# Shaping a minibinder around a leucine on a plant phytocyanin

A leucine juts from a helical stretch of the target, a phytocyanin domain-containing protein from Lithospermum erythrorhizon. Around it lie more leucines, a histidine and a serine-rich patch with a proline, all facing an 84-residue minibinder. Every structure and binding outcome here comes from computation, not from measurement.

Target sequence, possibly one domain of the protein: MANSAAKFMCMFLILSMSSQSLATEYLVGGSSGWSSPSVLIPWLSGKVFHLATFNCRIIVFKYLPALHTVAIVDLNSYNSCHLNVIIDLYASLTGETRITLTKTGLLHITSNIGLDCLLGLKIAIDVQV

Starting binder: SAARRLEQLRVLKALEDALWMAERMEDPRAFLEKVFEKLKDVSDDEEVLRRFKEALEEAEDDEDLLERFKDFVDWVREYFAAQN

Backbone model:
């Protein structure tokens, strides 16, 4: 319920140019995108991720199409890179995946392509209120 | 072909990331052995696989392994460039 309302509010705020102060986008890896541990590890340092409520909070992954995916996985899959439990999977034809932060707690995010997870294409974030 | 170029980009990026990680790990041999086993599933370039295996087998210790692996990654970069 709050999940659906938050997604709707984010869509509305993005379409409304007057609400920039109510929208936060977390561009993973910055200009380098969803790429390599050498980019992701320093990018994650010091970041705080907040739950989307009336403030639109979106995590954005940019990658070359077909090279990567965005997979939300459980802790065991994240640590082992044997992705036995995939909670959500996103494979964008445009190379951009946008996810609204609708639930507090730990999210474990990786890519299910080839060696991506083993080679450190993964982040763990703690979504706070 | 476009598919072959995409595969080469994936393999080279994978090897560059593996080098970066191995340089920061306590047991780079165990890690690079896992990378090699996974690479066999995604690459059919026999020369790349052969040279990777040689770097693993010929290295005497972790420092030698990292140097050999770095040279191997440099070789792959030139090898793929020469095919274009």
């Amino acid at each position: 319920m709050a999940n659906s309302a938050a997604k709707f509010m984010c869509m509305f705020l993005i379409l409304s140019m007057s609400s920039q102060s109510l929208a936060t986008e977390y561009l993973v890896g910055g200009s380098s995108g969803w790429s390599s541990p050498s980019v992701l590890i320093p990018w994650l340092s010091g970041k705080v991720f907040h739950l989307a409520t009336f403030n639109c909070r979106i995590i954005v992954f940019k990658y070359l199409p077909a090279l990567h995916t965005v997979a939300i996985v459980d802790l065991n899959s994240y640590n082992s890179c044997h992705l036995n439990v995939i909670i959500d999977l996103y494979a964008s034809l445009t190379g951009e995946t946008r996810i609204t932060l609708t639930k507090t707690g730990l999210l474990h995010i990786t890519s299910n392509i080839g060696l991506d997870c083993l080679l450190g294409l993964k982040i763990a974030i703690d979504v706070q209120v | 072909s476009a598919a072959r170029r995409l595969e080469q980009l994936r393999v080279l990026k994978a090897l560059e990331d593996a080098l970066w990680m191995a340089e920061r790990m306590e047991d780079p041999r165990a890690f690079l052995e896992k990378v090699f086993e996974k690479l066999k599933d995604v690459s059919d370039d026999e020369e790349v696989l052969r040279r990777f295996k040689e770097a693993l087998e010929e290295a005497e210790d972790d420092e030698d392994l990292l140097e050999r692996f770095k040279d191997f990654v440099d070789w792959v970069r030139e090898y793929f460039a020469a095919q274009n």

The binder's first helix sets Lys13, Asp17, Trp20 and Met21 along the target's Ser35 to Ile41 stretch, with Arg10 reaching toward the target's Leu67. Its second helix lays Phe31 and Val35 against the central leucine, Leu118, and Lys38 and Val42 against the target's Leu115. Every swap is made in the binder, and each trial is compared with the baseline, the best design up to that point.

## The two contact helices

What happens with glutamine in place of Leu6, isoleucine in place of Phe31 and phenylalanine in place of Leu39? Predicted affinity falls sharply. In the baseline, Leu6 and Leu39 only graze the target's Leu67 and Leu115, while Phe31 rests on Leu118. The variant cannot be placed reliably on the target, and no single swap can be blamed.

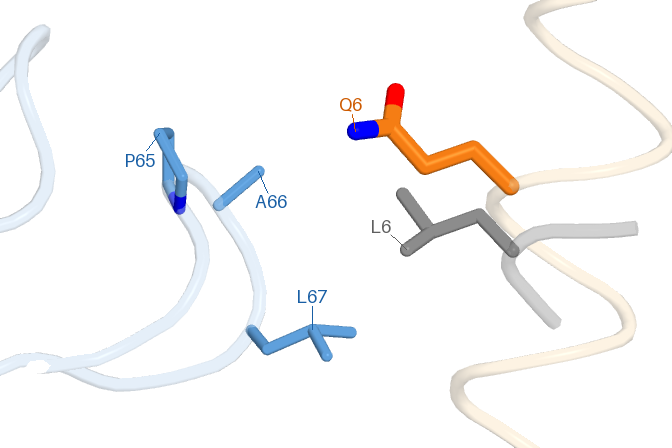
Glutamine in place of Leu6 near Pro65, Ala66 and Leu67, with the old side chain gray, the new one orange and target residues blue. Here and below, any dashes link polar atoms that lie close in one sampled model; some don't hold up in repeat predictions, and the text doesn't count them.

How about isoleucine in place of Arg10, serine in place of Asp17 and methionine in place of Phe31? Computed binding goes far down, again without a trustworthy model of the complex. Arg10 hydrogen-bonds to the target's Ala66 backbone and Asp17 to its Ser36. Isoleucine cannot make such a bond and serine may be too short, though the lost ring at position 31 could also matter.

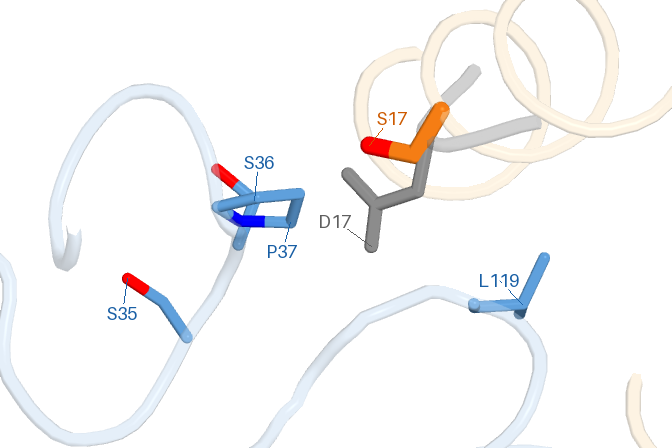
Serine in place of Asp17, with the target's Ser35, Ser36, Pro37 and Leu119.

What does arginine in place of Lys34 do? The design is expected to be a stronger binder, and it becomes the baseline. Lysine only brushes the target's Leu118. Arginine lies against it and hydrogen-bonds to the target's His82 and Ser80 backbone. Its long side chain and broad, donor-rich tip seem suited to bridging a greasy surface and the polar loop beyond.

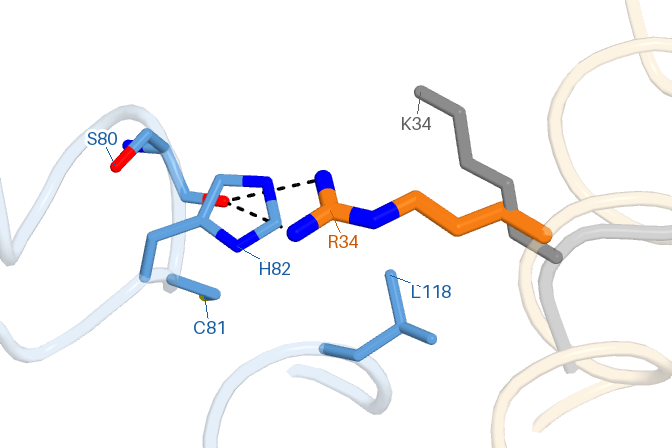
Arginine in place of Lys34, with the target's Ser80, Cys81, His82 and Leu118.

And valine in place of Ala18? Predicted affinity drops steeply. Ala18 sits at the edge of contact with the target's Leu119, and the variant finds no convincing position on the target. A branched side chain may crowd this spot, and valine is also less comfortable in a helix.

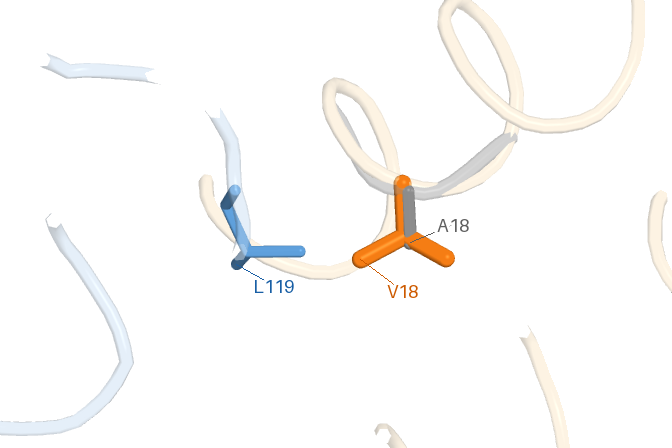
Valine in place of Ala18, overlaid on the baseline complex beside the target's Leu119.

## Across from Leu118

What comes of tyrosine in place of Phe31? Computed binding goes up by a large margin, and the swap is carried forward. The ring still rests on the target's Leu118, and the added hydroxyl hydrogen-bonds to that residue's backbone. Gaining a polar anchor while keeping the ring is the likely benefit, even though the binder's Met21 loses touch with the target's Leu119.

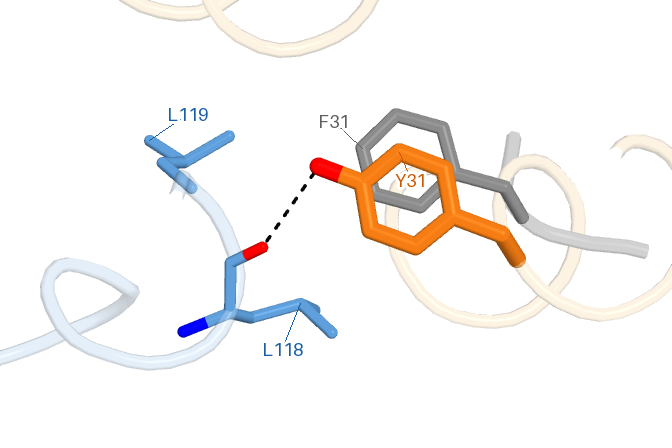
Tyrosine in place of Phe31, with the target's Leu118 and Leu119.

How does the design fare with arginine in place of Lys38, alanine in place of Ser43 and alanine in place of Glu58? Predicted affinity rises, and all three swaps join the baseline. Lysine leans on the target's Leu115, whereas arginine also reaches Leu118 and hydrogen-bonds to the Gly114 backbone. Positions 43 and 58 stay clear of the target, so arginine is a plausible cause, but it is never tested alone.

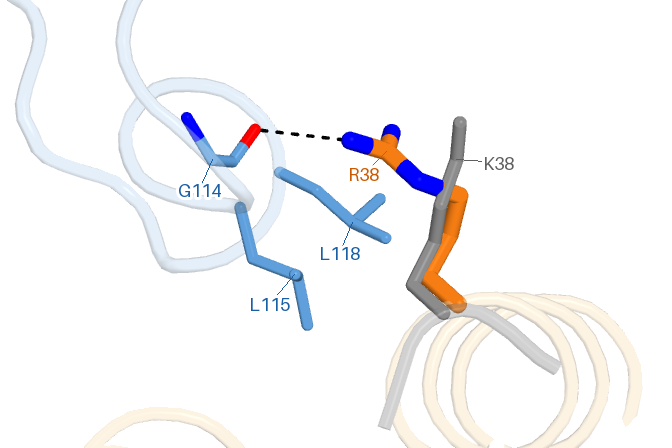
Arginine in place of Lys38, with the target's Gly114, Leu115 and Leu118.

## The third helix and the rim of the site

What about valine in place of Ala55? Computed binding holds about level, so the baseline stays. Neither residue at this third-helix position makes lasting contact with the target.

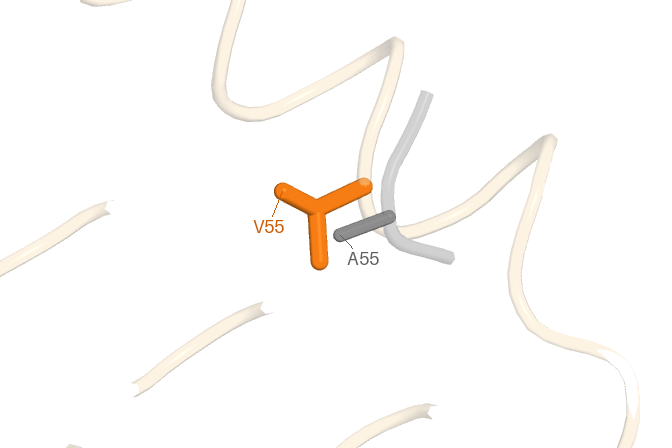
Valine in place of Ala55, with no target residue close enough to show.

What follows from histidine in place of Lys13? The variant is expected to be a much weaker binder. In the current baseline, Lys13 hydrogen-bonds to the target's Ser36, but histidine makes no sustained contact, probably because it is shorter and stiffer. On the second helix, Arg34 also lets go of the target's His82, hinting that the whole binder shifts.

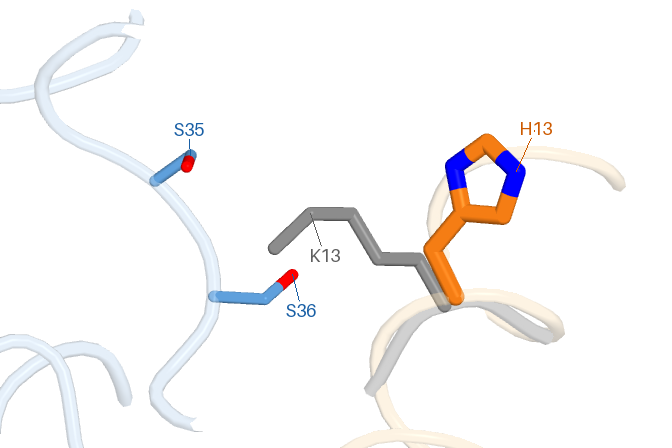
Histidine in place of Lys13, with the target's Ser35 and Ser36.

How does lysine in place of Arg10 compare? Predicted affinity hardly moves, and arginine stays. By now Arg10 has lost its original hydrogen bond and merely skims the target's Leu67. Lysine does the same, with the same charge.

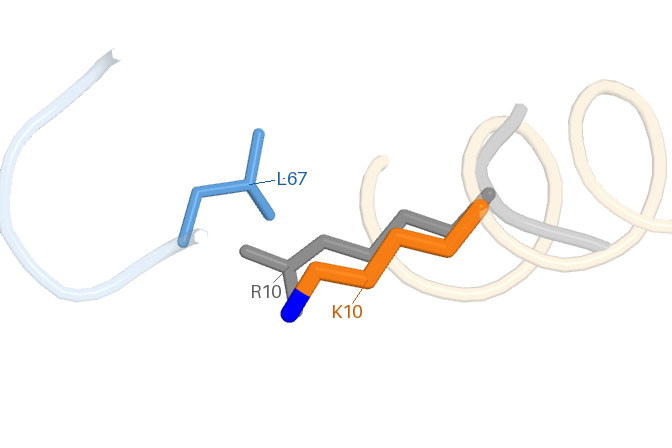
Lysine in place of Arg10, with the target's Leu67.

What if lysine in place of Arg10 comes with glycine in place of Ala59 and threonine in place of Val73? Computed binding is about the same, and none is kept. Lysine again skims the target's Leu67, while positions 59, in a loop, and 73, on the fourth helix, remain out of contact. The binder's Val35 picks up the target's Leu119, to no evident benefit.

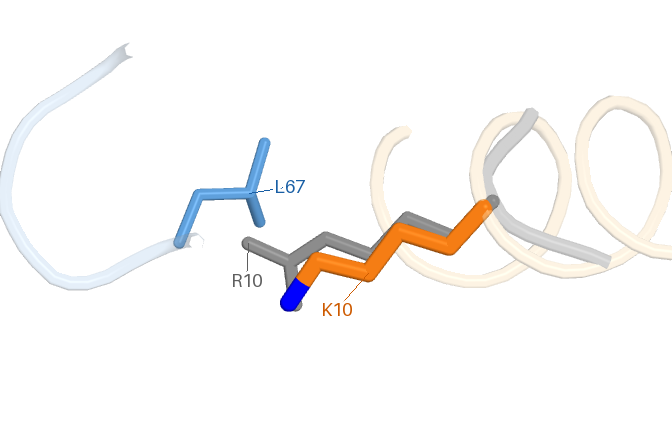
Lysine in place of Arg10 in the combined variant, with the target's Leu67.

## The middle of the interface

What is the effect of phenylalanine in place of Tyr31, glutamate in place of Arg34 and valine in place of Ala55? Predicted affinity falls a long way. Positions 31 and 34 still touch the target's Leu118 but lose their hydrogen bonds, and the binder's Arg38 loses its bond to the Gly114 backbone. First-helix contacts gained with the target's Ser35 and Leu119 do not compensate. Since the valine is neutral alone, the other two swaps are the likely cause.

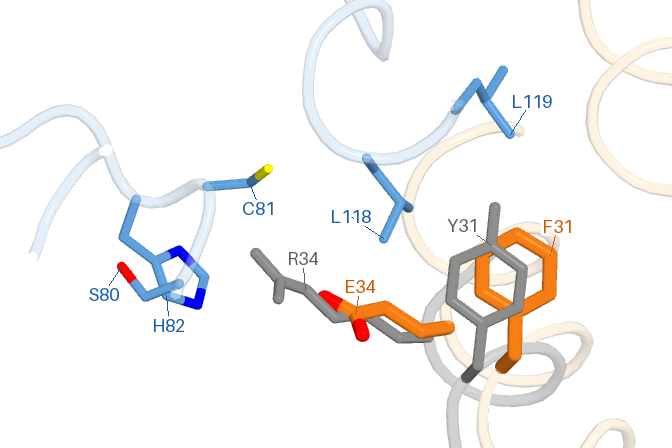
Glutamate in place of Arg34 and phenylalanine in place of Tyr31, with the target's Ser80, Cys81, His82, Leu118 and Leu119.

How about leucine in place of Met21, threonine in place of Arg34 and leucine in place of Val35? This is expected to be a far weaker binder. Leu21 keeps the target's Pro37 but trades Gly120 for Leu119, and Leu35 and Thr34 both stay on Leu118. Threonine misses the target's Ser80 and His82, and Arg38 again loses its backbone bond. Nonpolar contact seems a poor substitute for those bonds, though the swaps cannot be separated.

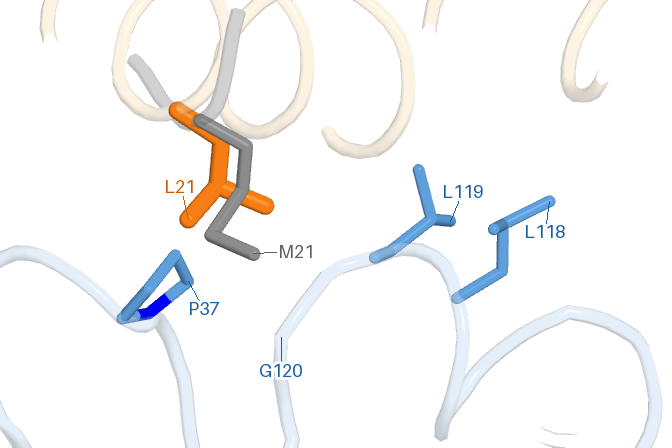
Leucine in place of Met21, with the target's Pro37, Leu118, Leu119 and Gly120.

What happens with tyrosine in place of Lys13, tryptophan in place of Asp17 and glycine in place of Ala18? Computed binding goes down heavily, and no dependable complex emerges. Bulky rings replace both residues that hydrogen-bond to the target's Ser36, and glycine may loosen the helix beside Leu119. Any of these could contribute.

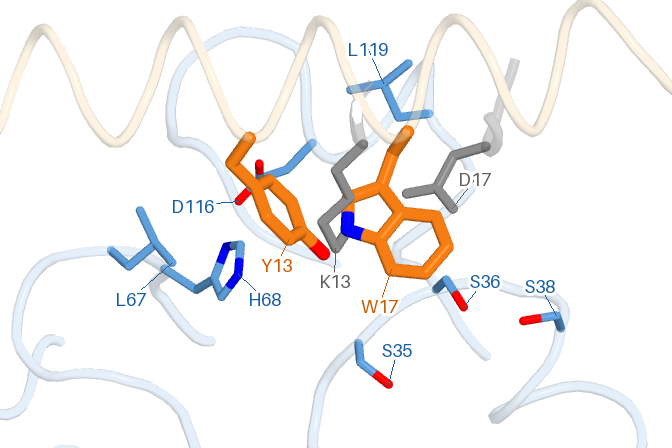
Tryptophan in place of Asp17 and tyrosine in place of Lys13, with the target's Ser35, Ser36, Ser38, Leu67, His68, Asp116 and Leu119.

And phenylalanine in place of Trp20, leucine in place of Tyr31 and glutamate in place of Asp71? Predicted affinity is far lower. Phenylalanine covers the target's Pro37, Ser38 and Ile41 as tryptophan does, and position 71 is out of contact. Leu31 touches the target's Leu118 but cannot bond to its backbone, and the binder's Val35 and Arg38 slip off that leucine. This points toward the loss of tyrosine, without clearing the smaller ring at position 20.

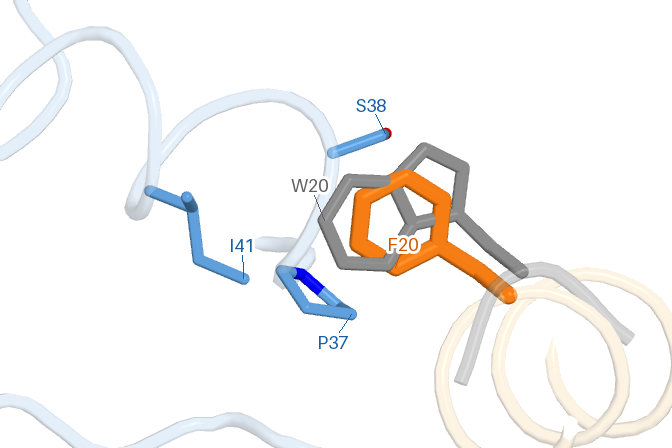
Phenylalanine in place of Trp20, with the target's Pro37, Ser38 and Ile41.

What does lysine in place of Val35 do? Computed binding goes down sharply, and the variant's placement is uncertain. Val35 nestles against the target's Leu118. Lysine would push a long, charged side chain among the target's leucines, probably with nothing to replace the water it gives up.

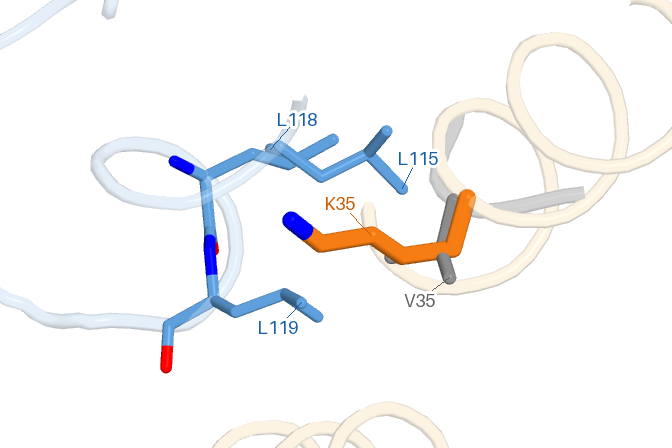
Lysine in place of Val35, overlaid on the baseline complex with the target's Leu115, Leu118 and Leu119.

## The second and fourth helices

How does alanine in place of Val76 fare? Predicted affinity is essentially unchanged, and valine stays. This fourth-helix position does not engage the target with either side chain.

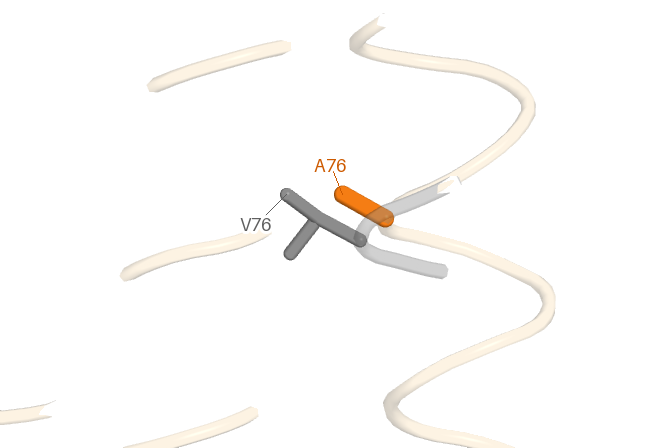
Alanine in place of Val76, with no target residue within view.

What comes of histidine in place of Arg34? The design is expected to be a weaker binder. Histidine keeps contact with the target's Leu118 but loses Ser80 and His82, and Val35's added contact with Leu119 does not make up for it. Lysine, glutamate and threonine miss those hydrogen bonds too, suggesting that they take both arginine's reach and its tip.

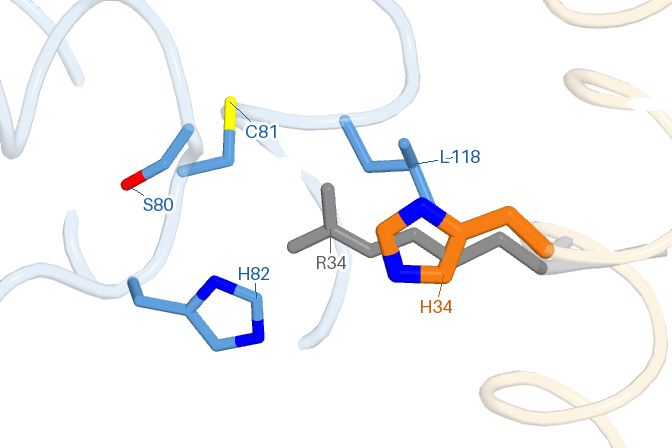
Histidine in place of Arg34, with the target's Ser80, Cys81, His82 and Leu118.

What about glycine in place of Asp41? Computed binding stays much as it is, as does the baseline. Although it belongs to the second helix, this position has no lasting hold on the target before or after.

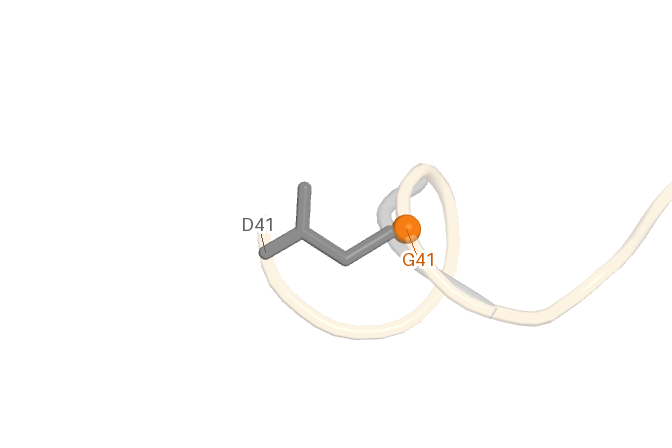
Glycine in place of Asp41, with no target residue near enough to draw.

And threonine in place of Val73, by itself? Predicted affinity shows no real change, so the swap is not adopted. Both similarly shaped residues stay away from the target, and the binder's Val35 again gains Leu119 with no apparent effect.

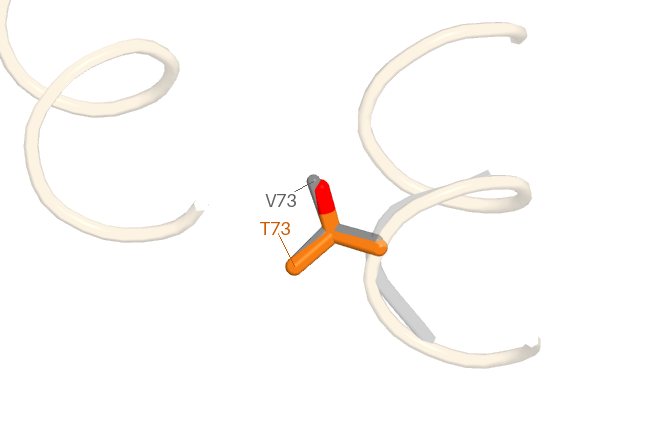
Threonine in place of Val73, with no target residue in range.

## What this surface wants

The best design comes from the sixth trial and carries Tyr31, Arg34, Arg38, Ala43 and Ala58. Its modelled interface is confident, and it is expected to be a far stronger binder than the start.

Final binder: SAARRLEQLRVLKALEDALWMAERMEDPRAYLERVFERLKDVADDEEVLRRFKEALEAAEDDEDLLERFKDFVDWVREYFAAQN

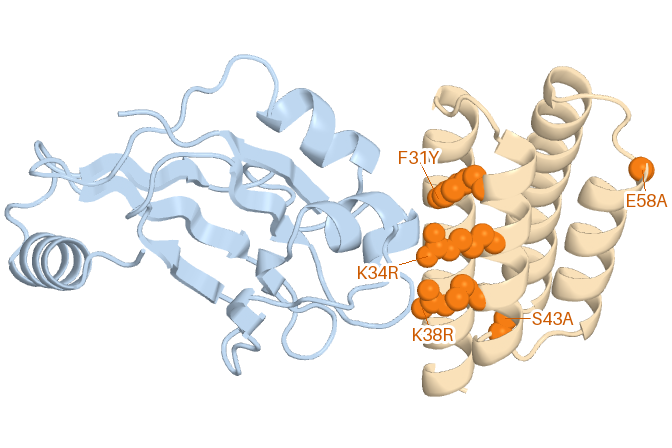
The final complex, with the target pale blue, the binder pale orange and the side chains that differ from the start as orange spheres.

The predictions favor side chains that lie against the target's Leu118 while hydrogen-bonding nearby. The best supported are the binder's Tyr31, bonded to the Leu118 backbone, and Arg34, reaching Ser80 and His82. Arg38 does likewise at the target's Gly114, with less direct evidence. The binder's nonpolar Val35 and Val42 complete the cover over Leu118 and Leu115.

On the first helix, the predictions favor a long donor such as Lys13 for the target's Ser36 and a small alanine at position 18. Asp17 also bonds to Ser36, while Trp20 and Met21 cover Pro37, though none of these is varied alone.

They argue against a charge at binder position 35, branching at 18, shorter side chains at 13 or 34, and losing the hydroxyl at 31. The swaps tried alone at positions 10, 41, 55, 73 and 76 leave computed binding about where it is.